Designing a minibinder against an archaeal HAD family hydrolase

Target hydrolase sequence: MDGTLLDNERYETQFWMRDVPEHAARVTGKKRLKARMRLLVKKHAGKSDWYRPEFFLRELGVPKADVRSLVRKNIGLVKPLPWAHRTLAKLRKKHRLVLLTNSVDYVAEEKLKHAKLGKYFSRVFTLDSAGFKGELATFKKVLRAIRAKPEKCVFFTDVSFEAKVARSLGIKTHVVKSFSKTLPASLKRMPA

Starting binder sequence: MEVYIDDDDDDDDDEDRRAAAFLAAIMYEAGLGPSLLIVPDDDSTVKDIMRILREVLEERLRRQ

Predicted structure:
Amino acid sequence: MDGTLLDNERYETQFWMRDVPEHAARVTGKKRLKARMRLLVKKHAGKSDWYRPEFFLRELGVPKADVRSLVRKNIGLVKPLPWAHRTLAKLRKKHRLVLLTNSVDYVAEEKLKHAKLGKYFSRVFTLDSAGFKGELATFKKVLRAIRAKPEKCVFFTDVSFEAKVARSLGIKTHVVKSFSKTLPASLKRMPA
Amino acid sequence: MEVYIDDDDDDDDDEDRRAAAFLAAIMYEAGLGPSLLIVPDDDSTVKDIMRILREVLEERLRRQ
Repeated sequence: MDGTLLDNERYETQFWMRDVPEHAARVTGKKRLKARMRLLVKKHAGKSDWYRPEFFLRELGVPKADVRSLVRKNIGLVKPLPWAHRTLAKLRKKHRLVLLTNSVDYVAEEKLKHAKLGKYFSRVFTLDSAGFKGELATFKKVLRAIRAKPEKCVFFTDVSFEAKVARSLGIKTHVVKSFSKTLPASLKRMPA
Repeated sequence: MEVYIDDDDDDDDDEDRRAAAFLAAIMYEAGLGPSLLIVPDDDSTVKDIMRILREVLEERLRRQ
């Protein structure tokens, strides 16, 4: 959850680094859970548990939590760009759009409901339904489920090790880094 | 750690890099992350994907 592009990740920072450890502190009475959360995030980076809110809550002393309500608490920080609908609608006219996320099902569901973008995706694959994108088996499962040849697909990601996995199957892949530095700031101020 | 210098191929042109960044920004600001798999109908659709993205980005920038 740390990186040079995080200025646009206000919700992700709020949820993982504030909402989760603050909830755990309120429930358990323990101190320094934000600092403990930072250590846990660093320790589990690059592993599937890194994407599981229930894993971190359990590690912080909350083995049973209403995680969906916690996801919703600050979901209003997620602000889809107004031109997202136009772009995805145009792409969908000729292409199947398949969402691959390392998020668990309930997180993906809440984000898609809030963004109102779910209608553009023919399929949504999550950590629960397909697996971790660091694994070759995850992409093989996805390709089989959508009946697609890897050389016919294009994959977009900001994670180099995901790109290496996809490319090993013959999937043309674009790795996007520093996109907030690449695009003009005026895109962030577009009126609805 | 999320940021990494891309050591993979391509002398990709700046227009393609911007088009991919535009798509990533759309997905990112929607809270979905930038990971998207697009399944085109034929081999020529990679160019069509990039063309659509460039056109929408250019239109948006002109309406500033």

The 64-residue binder lays a strand between target segments R96–V98 and V154–F156, while its two helices cover a largely hydrophobic surface including W83, L91, F156 and F179. All structures, and all gains, losses and ties in binding, are computational estimates rather than measurements. Edited residues belong to the binder, and the residues they contact to the target. Each variant is compared with the baseline, the best design so far.

1. Y28K, D48E and M50I alter both helices. Y28 packs against target N8, E9 and F179, D48 hydrogen-bonds to H95, and M50 touches F156. These edits weaken predicted binding. No reliable pose emerges, but losing the aromatic ring at 28 is a plausible cause.

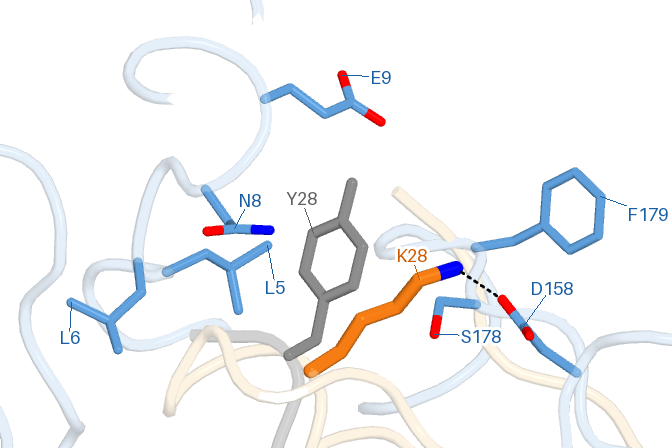
Y28K near target N8, E9 and F179, with the old side chain gray, the new one orange and target residues blue. The close-ups each come from a single predicted structure, whose polar contacts are dashed; the description keeps to bonds found in a majority of the models.

2. D8M replaces a salt bridge partner of target R167, F22L a ring grazing W83, and L36F a strand residue against L97 and F121. The variant is predicted to underperform the baseline. Its placement is uncertain; phenylalanine may crowd position 36.

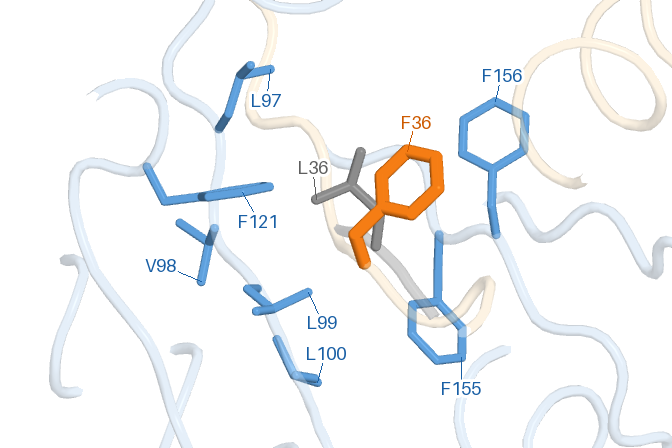
L36F beside target L97, F121 and F156.

3. Y4E, P40L and I49V come next. Y4 rests on target S160 and K177, P40 only brushes K152 and C153, and I49 meets L91 and H95. Computed binding improves greatly. E4 has no lasting contact, V49 meets H95 and F156, and L40 forms a backbone hydrogen bond with K152. Unlike proline, leucine has an amide hydrogen, which may let the strand pairing extend. All three edits are kept.

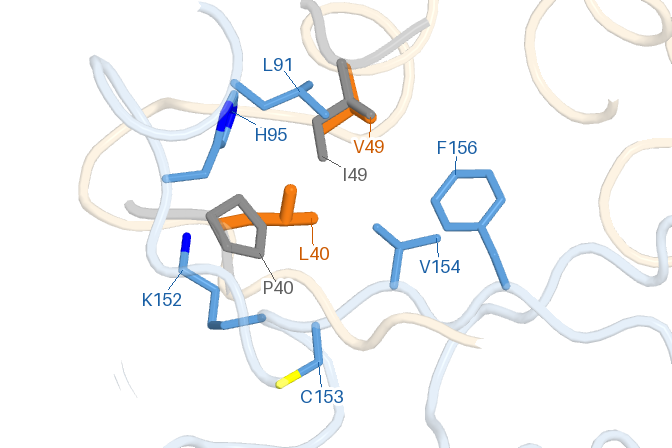
I49V and P40L near target H95, K152 and F156.

4. S35N, I38V and D41E lie in and around the strand. S35 hydrogen-bonds to target K133 and T157, I38 sits among H95, L97, V154 and F156, and D41 pairs with R96. With these edits, the binder's hold is expected to tighten. N35 makes backbone hydrogen bonds with L100 and F156, V38 keeps the same neighbors, and the longer E41 retains the salt bridge while packing against K94 and H95. Better anchoring at both strand ends may explain the gain, and this becomes the baseline.

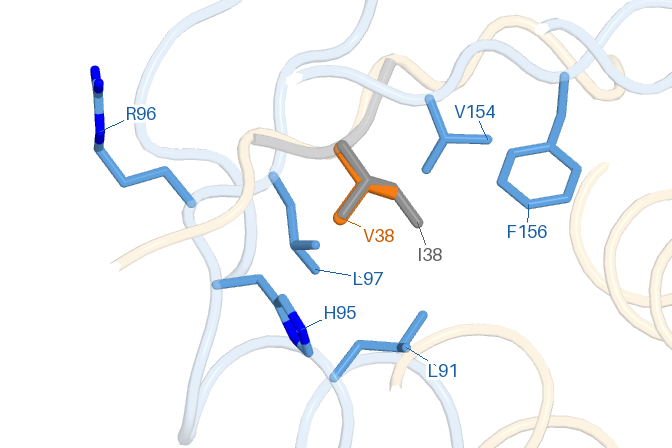
I38V among target H95, L97, V154 and F156.

5. A20V changes a contact with target F156 and H174, F22L the light touch on W83, and E41W the residue spanning K94–R96. Modelled binding deteriorates sharply. V20 keeps its partners, L22 only skims L183, and W41 loses the R96 salt bridge. The missing charge may matter, as may extra bulk at 20.

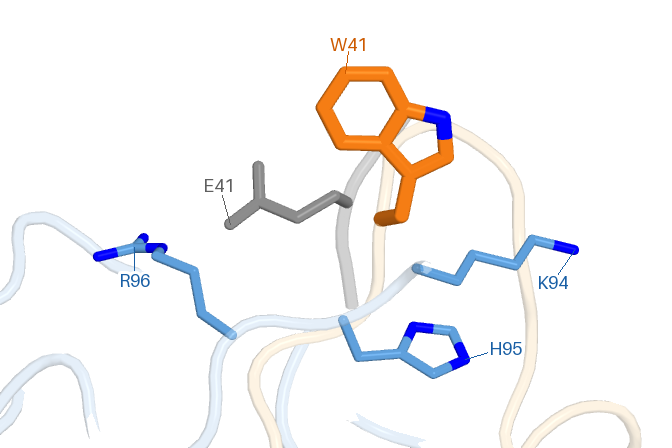
E41W beside target K94, H95 and R96.

6. In L32F, E59K and L61M, the old residues respectively pack against target L99, L112 and F121, form salt bridges with R86 and K90, and touch L187. The model suggests lower affinity than before. F32 loses F121, M61 makes no stable contact, and K59 puts a positive charge near K90, probably exchanging attraction for repulsion.

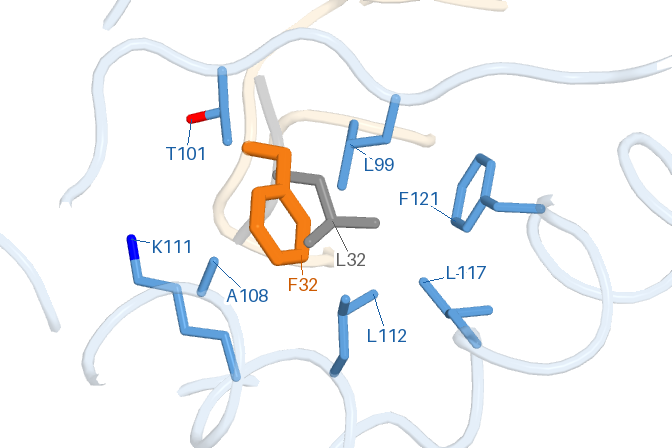
L32F among target L99, K111, L112 and F121.

7. D6N changes a residue with no regular partner, Y28P a ring against target L6, D158 and F179, and E29L a contact with L81. These edits greatly weaken predicted binding. The binder shifts, P28 hardly reaches the target, and N6 and L29 find no steady contact. Proline removes the ring and probably distorts the first helix.

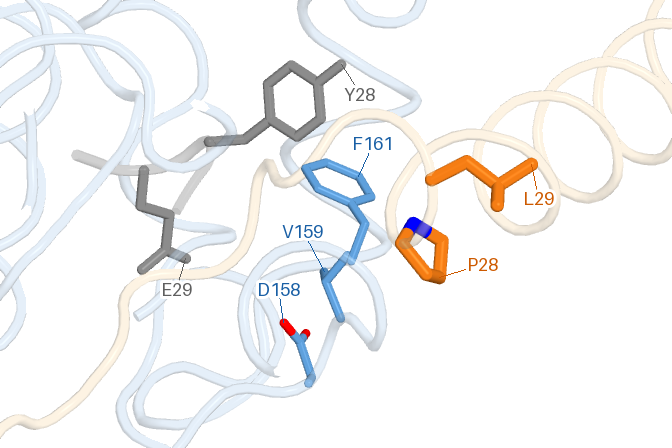
E29L and Y28P near target D158, V159 and F161, with the old binder overlaid on the new pose.

8. D8E, L36V and L37W replace residues that respectively graze target R167, touch F121, and pack against V98, C153 and F155. The variant is predicted to roughly match the baseline, which stays. E8 is unengaged and V36 loses F121, while W37 reaches further to F139, V142, L143 and I171. Position 37 apparently has room for a large hydrophobe, though gains and losses may cancel.

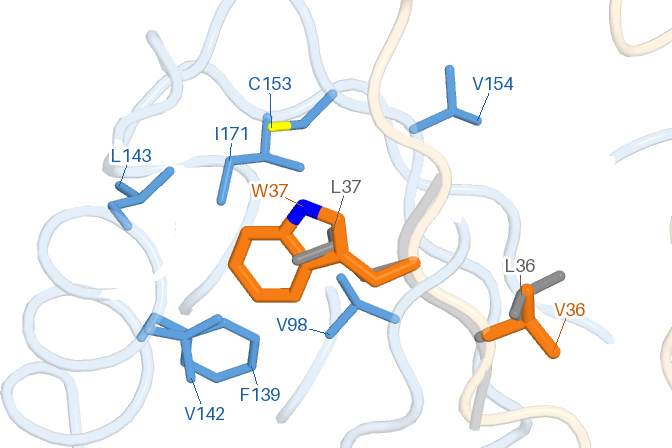
L37W and L36V with target V98, F139, V142, L143 and I171.

9. A24G, L37D and L57F alter nonpolar contacts: A24 with target V176 and F179, L37 with V98 and F155, and L57 with L183 and L187. Computed binding is much reduced, and no dependable pose is found. Burying aspartate among hydrophobic residues is likely costly, and glycine may destabilize the helix.

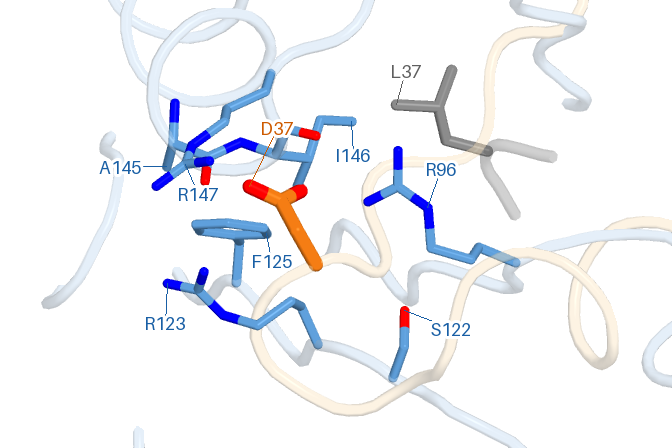
L37D with target R96, F125 and I146, the variant overlaid on the earlier design's pose.

10. A30K, L40S and R63Y follow. A30 lies loosely near target V78, K111, A115 and L117, L40 pairs with K152, and R63 rests on W83. Given these edits, the hold is expected to loosen considerably. S40 keeps the backbone bond but loses packing on K152, Y63 still meets W83, and K30 brushes K111. Lysine may suit this mostly nonpolar spot poorly, but the contacts do not clearly explain so large a loss.

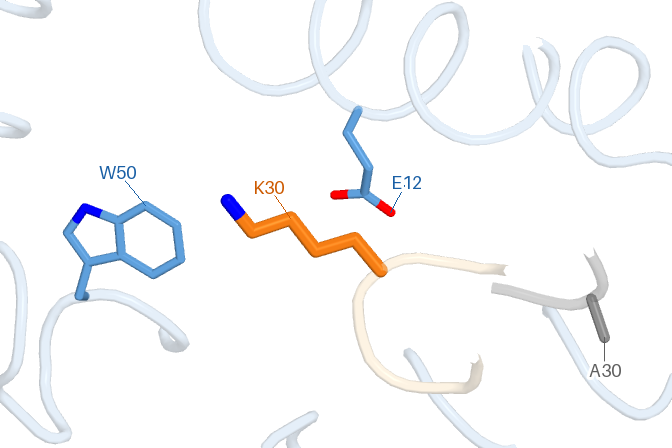
A30K with target E12 and W50, the old binder overlaid on the new pose.

11. A25Y, I26L and V56M change both helices. A25 scarcely touches target L6 and L183, I26 meets A84 and T87, and V56 meets W83 and T87. Modelled binding improves. Y25 packs against L81 and L183, L26 adds L81 and W83, and M56 extends to R86 and K90. Together they appear to cover the surface around W83 more fully, and all are carried forward.

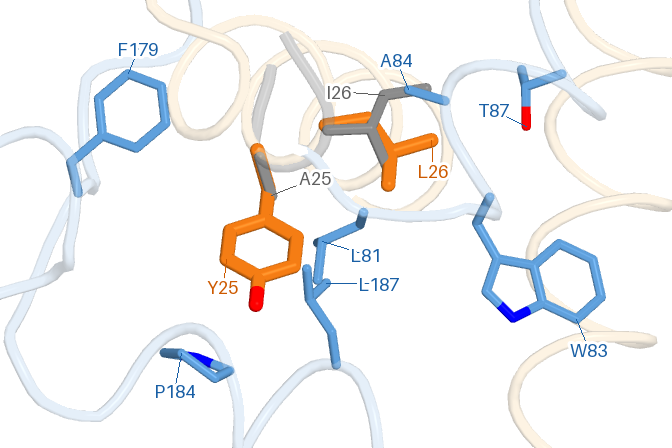
I26L and A25Y near target L81, W83, A84 and T87.

12. V3F and D7S replace unengaged loop residues, and Y28H the ring against target L6, N8, E9 and F179. The model leaves affinity about where it was, so the baseline stays. F3 touches S178, S7 grazes R167, and H28 preserves tyrosine's contacts. Given the lysine and proline variants, a flat ring may be what position 28 needs.

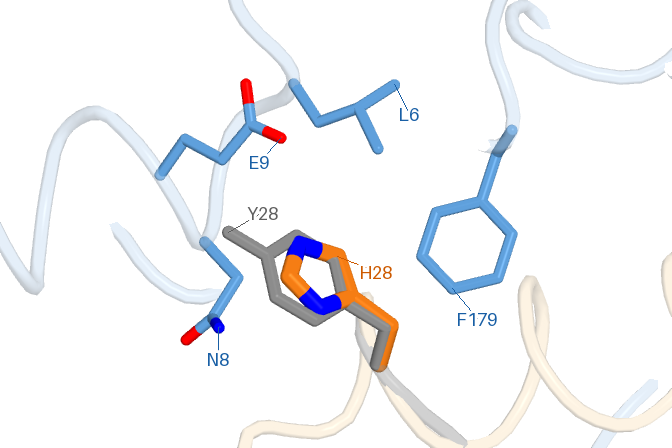
Y28H against target L6, N8, E9 and F179.

13. D7S returns with E29R and R60Y. E29 touches target L6 and L81 and bonds to the D7 and N8 backbone, close to D7's negative charge; R60 rests on W83. These edits leave predicted binding essentially as is, and are not kept. S7 stays unengaged, Y60 retains W83, and R29 forms a salt bridge with target D7. The better charge pairing may merely offset lost hydrogen bonds.

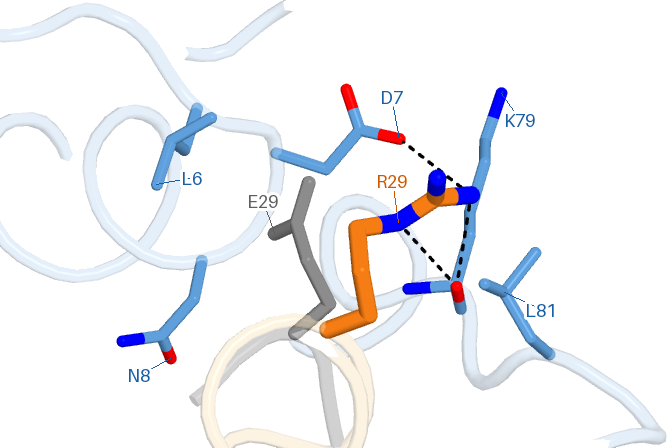
E29R near target D7, K79 and L81.

14. E29A shortens that same glutamate, L32R replaces a leucine among target L99, L112, L117 and F121, and V38I enlarges a contact with L97, V154 and F156. The variant is predicted to fall far below the baseline. A29 keeps only L81, I38 loses packing on V154, and R32 turns to E12 and W50. Its charge probably drives it from the hydrophobic pocket.

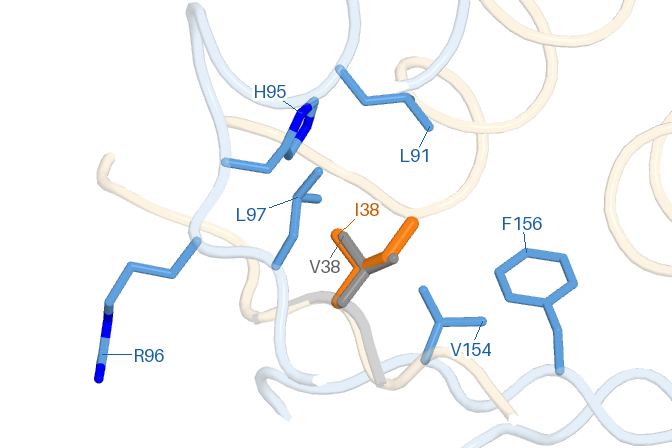
V38I among target H95, L97, V154 and F156.

15. N35A, L36D and E41N replace residues that respectively bond to target L100 and K133, pack against L97 and F121, and pair with R96. Computed binding drops steeply. D36 now bonds to L100 and K133, A35 touches T157, and N41 loses the salt bridge. Binder L37 and V38 also switch backbone partners, suggesting that the strand slips out of register as aspartate avoids a nonpolar site.

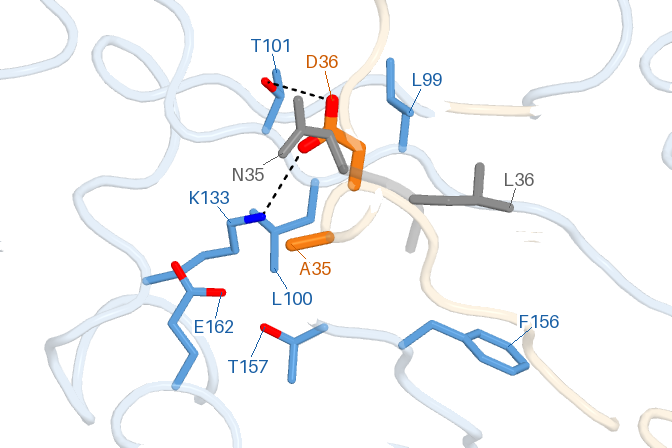
L36D and N35A near target L100, K133 and T157, with the old binder overlaid on the new pose.

The best design is variant 11, carrying Y4E, A25Y, I26L, S35N, I38V, P40L, D41E, I49V and V56M. It is predicted to bind far better than the start, with a confidently modelled interface.

Final binder sequence: MEVEIDDDDDDDDDEDRRAAAFLAYLMYEAGLGPNLLVVLEDDSTVKDVMRILREMLEERLRRQ

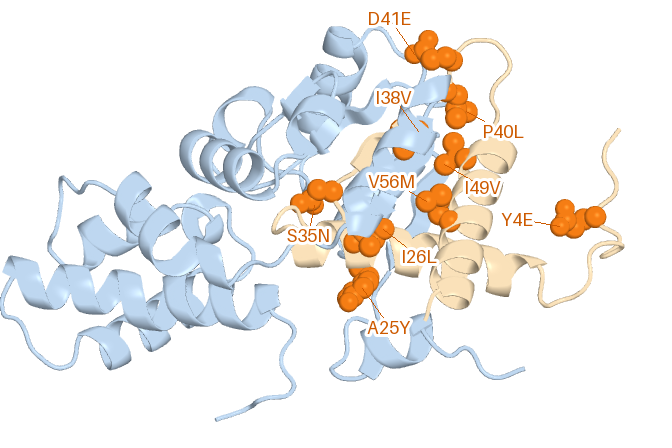
The final complex, with the target pale blue, the binder pale orange and side chains that differ from the start as orange spheres.

Because edits came in groups, individual preferences remain inferences. The predictions favor continuous backbone pairing from binder position 35 to 40, with asparagine at 35, hydrophobic side chains at 36–38, leucine rather than proline at 40, and glutamate at 41 facing target R96. They favor leucine at 32 in the pocket by F121, a ring at 28 against F179, and tyrosine, leucine and methionine at 25, 26 and 56 around L81 and W83. The binder's N-terminal loop appears to contribute little. They disfavor charge at 32, 36 or 37, proline or glycine in the first helix's contact face, and lysine at 59 beside the target's basic R86 and K90.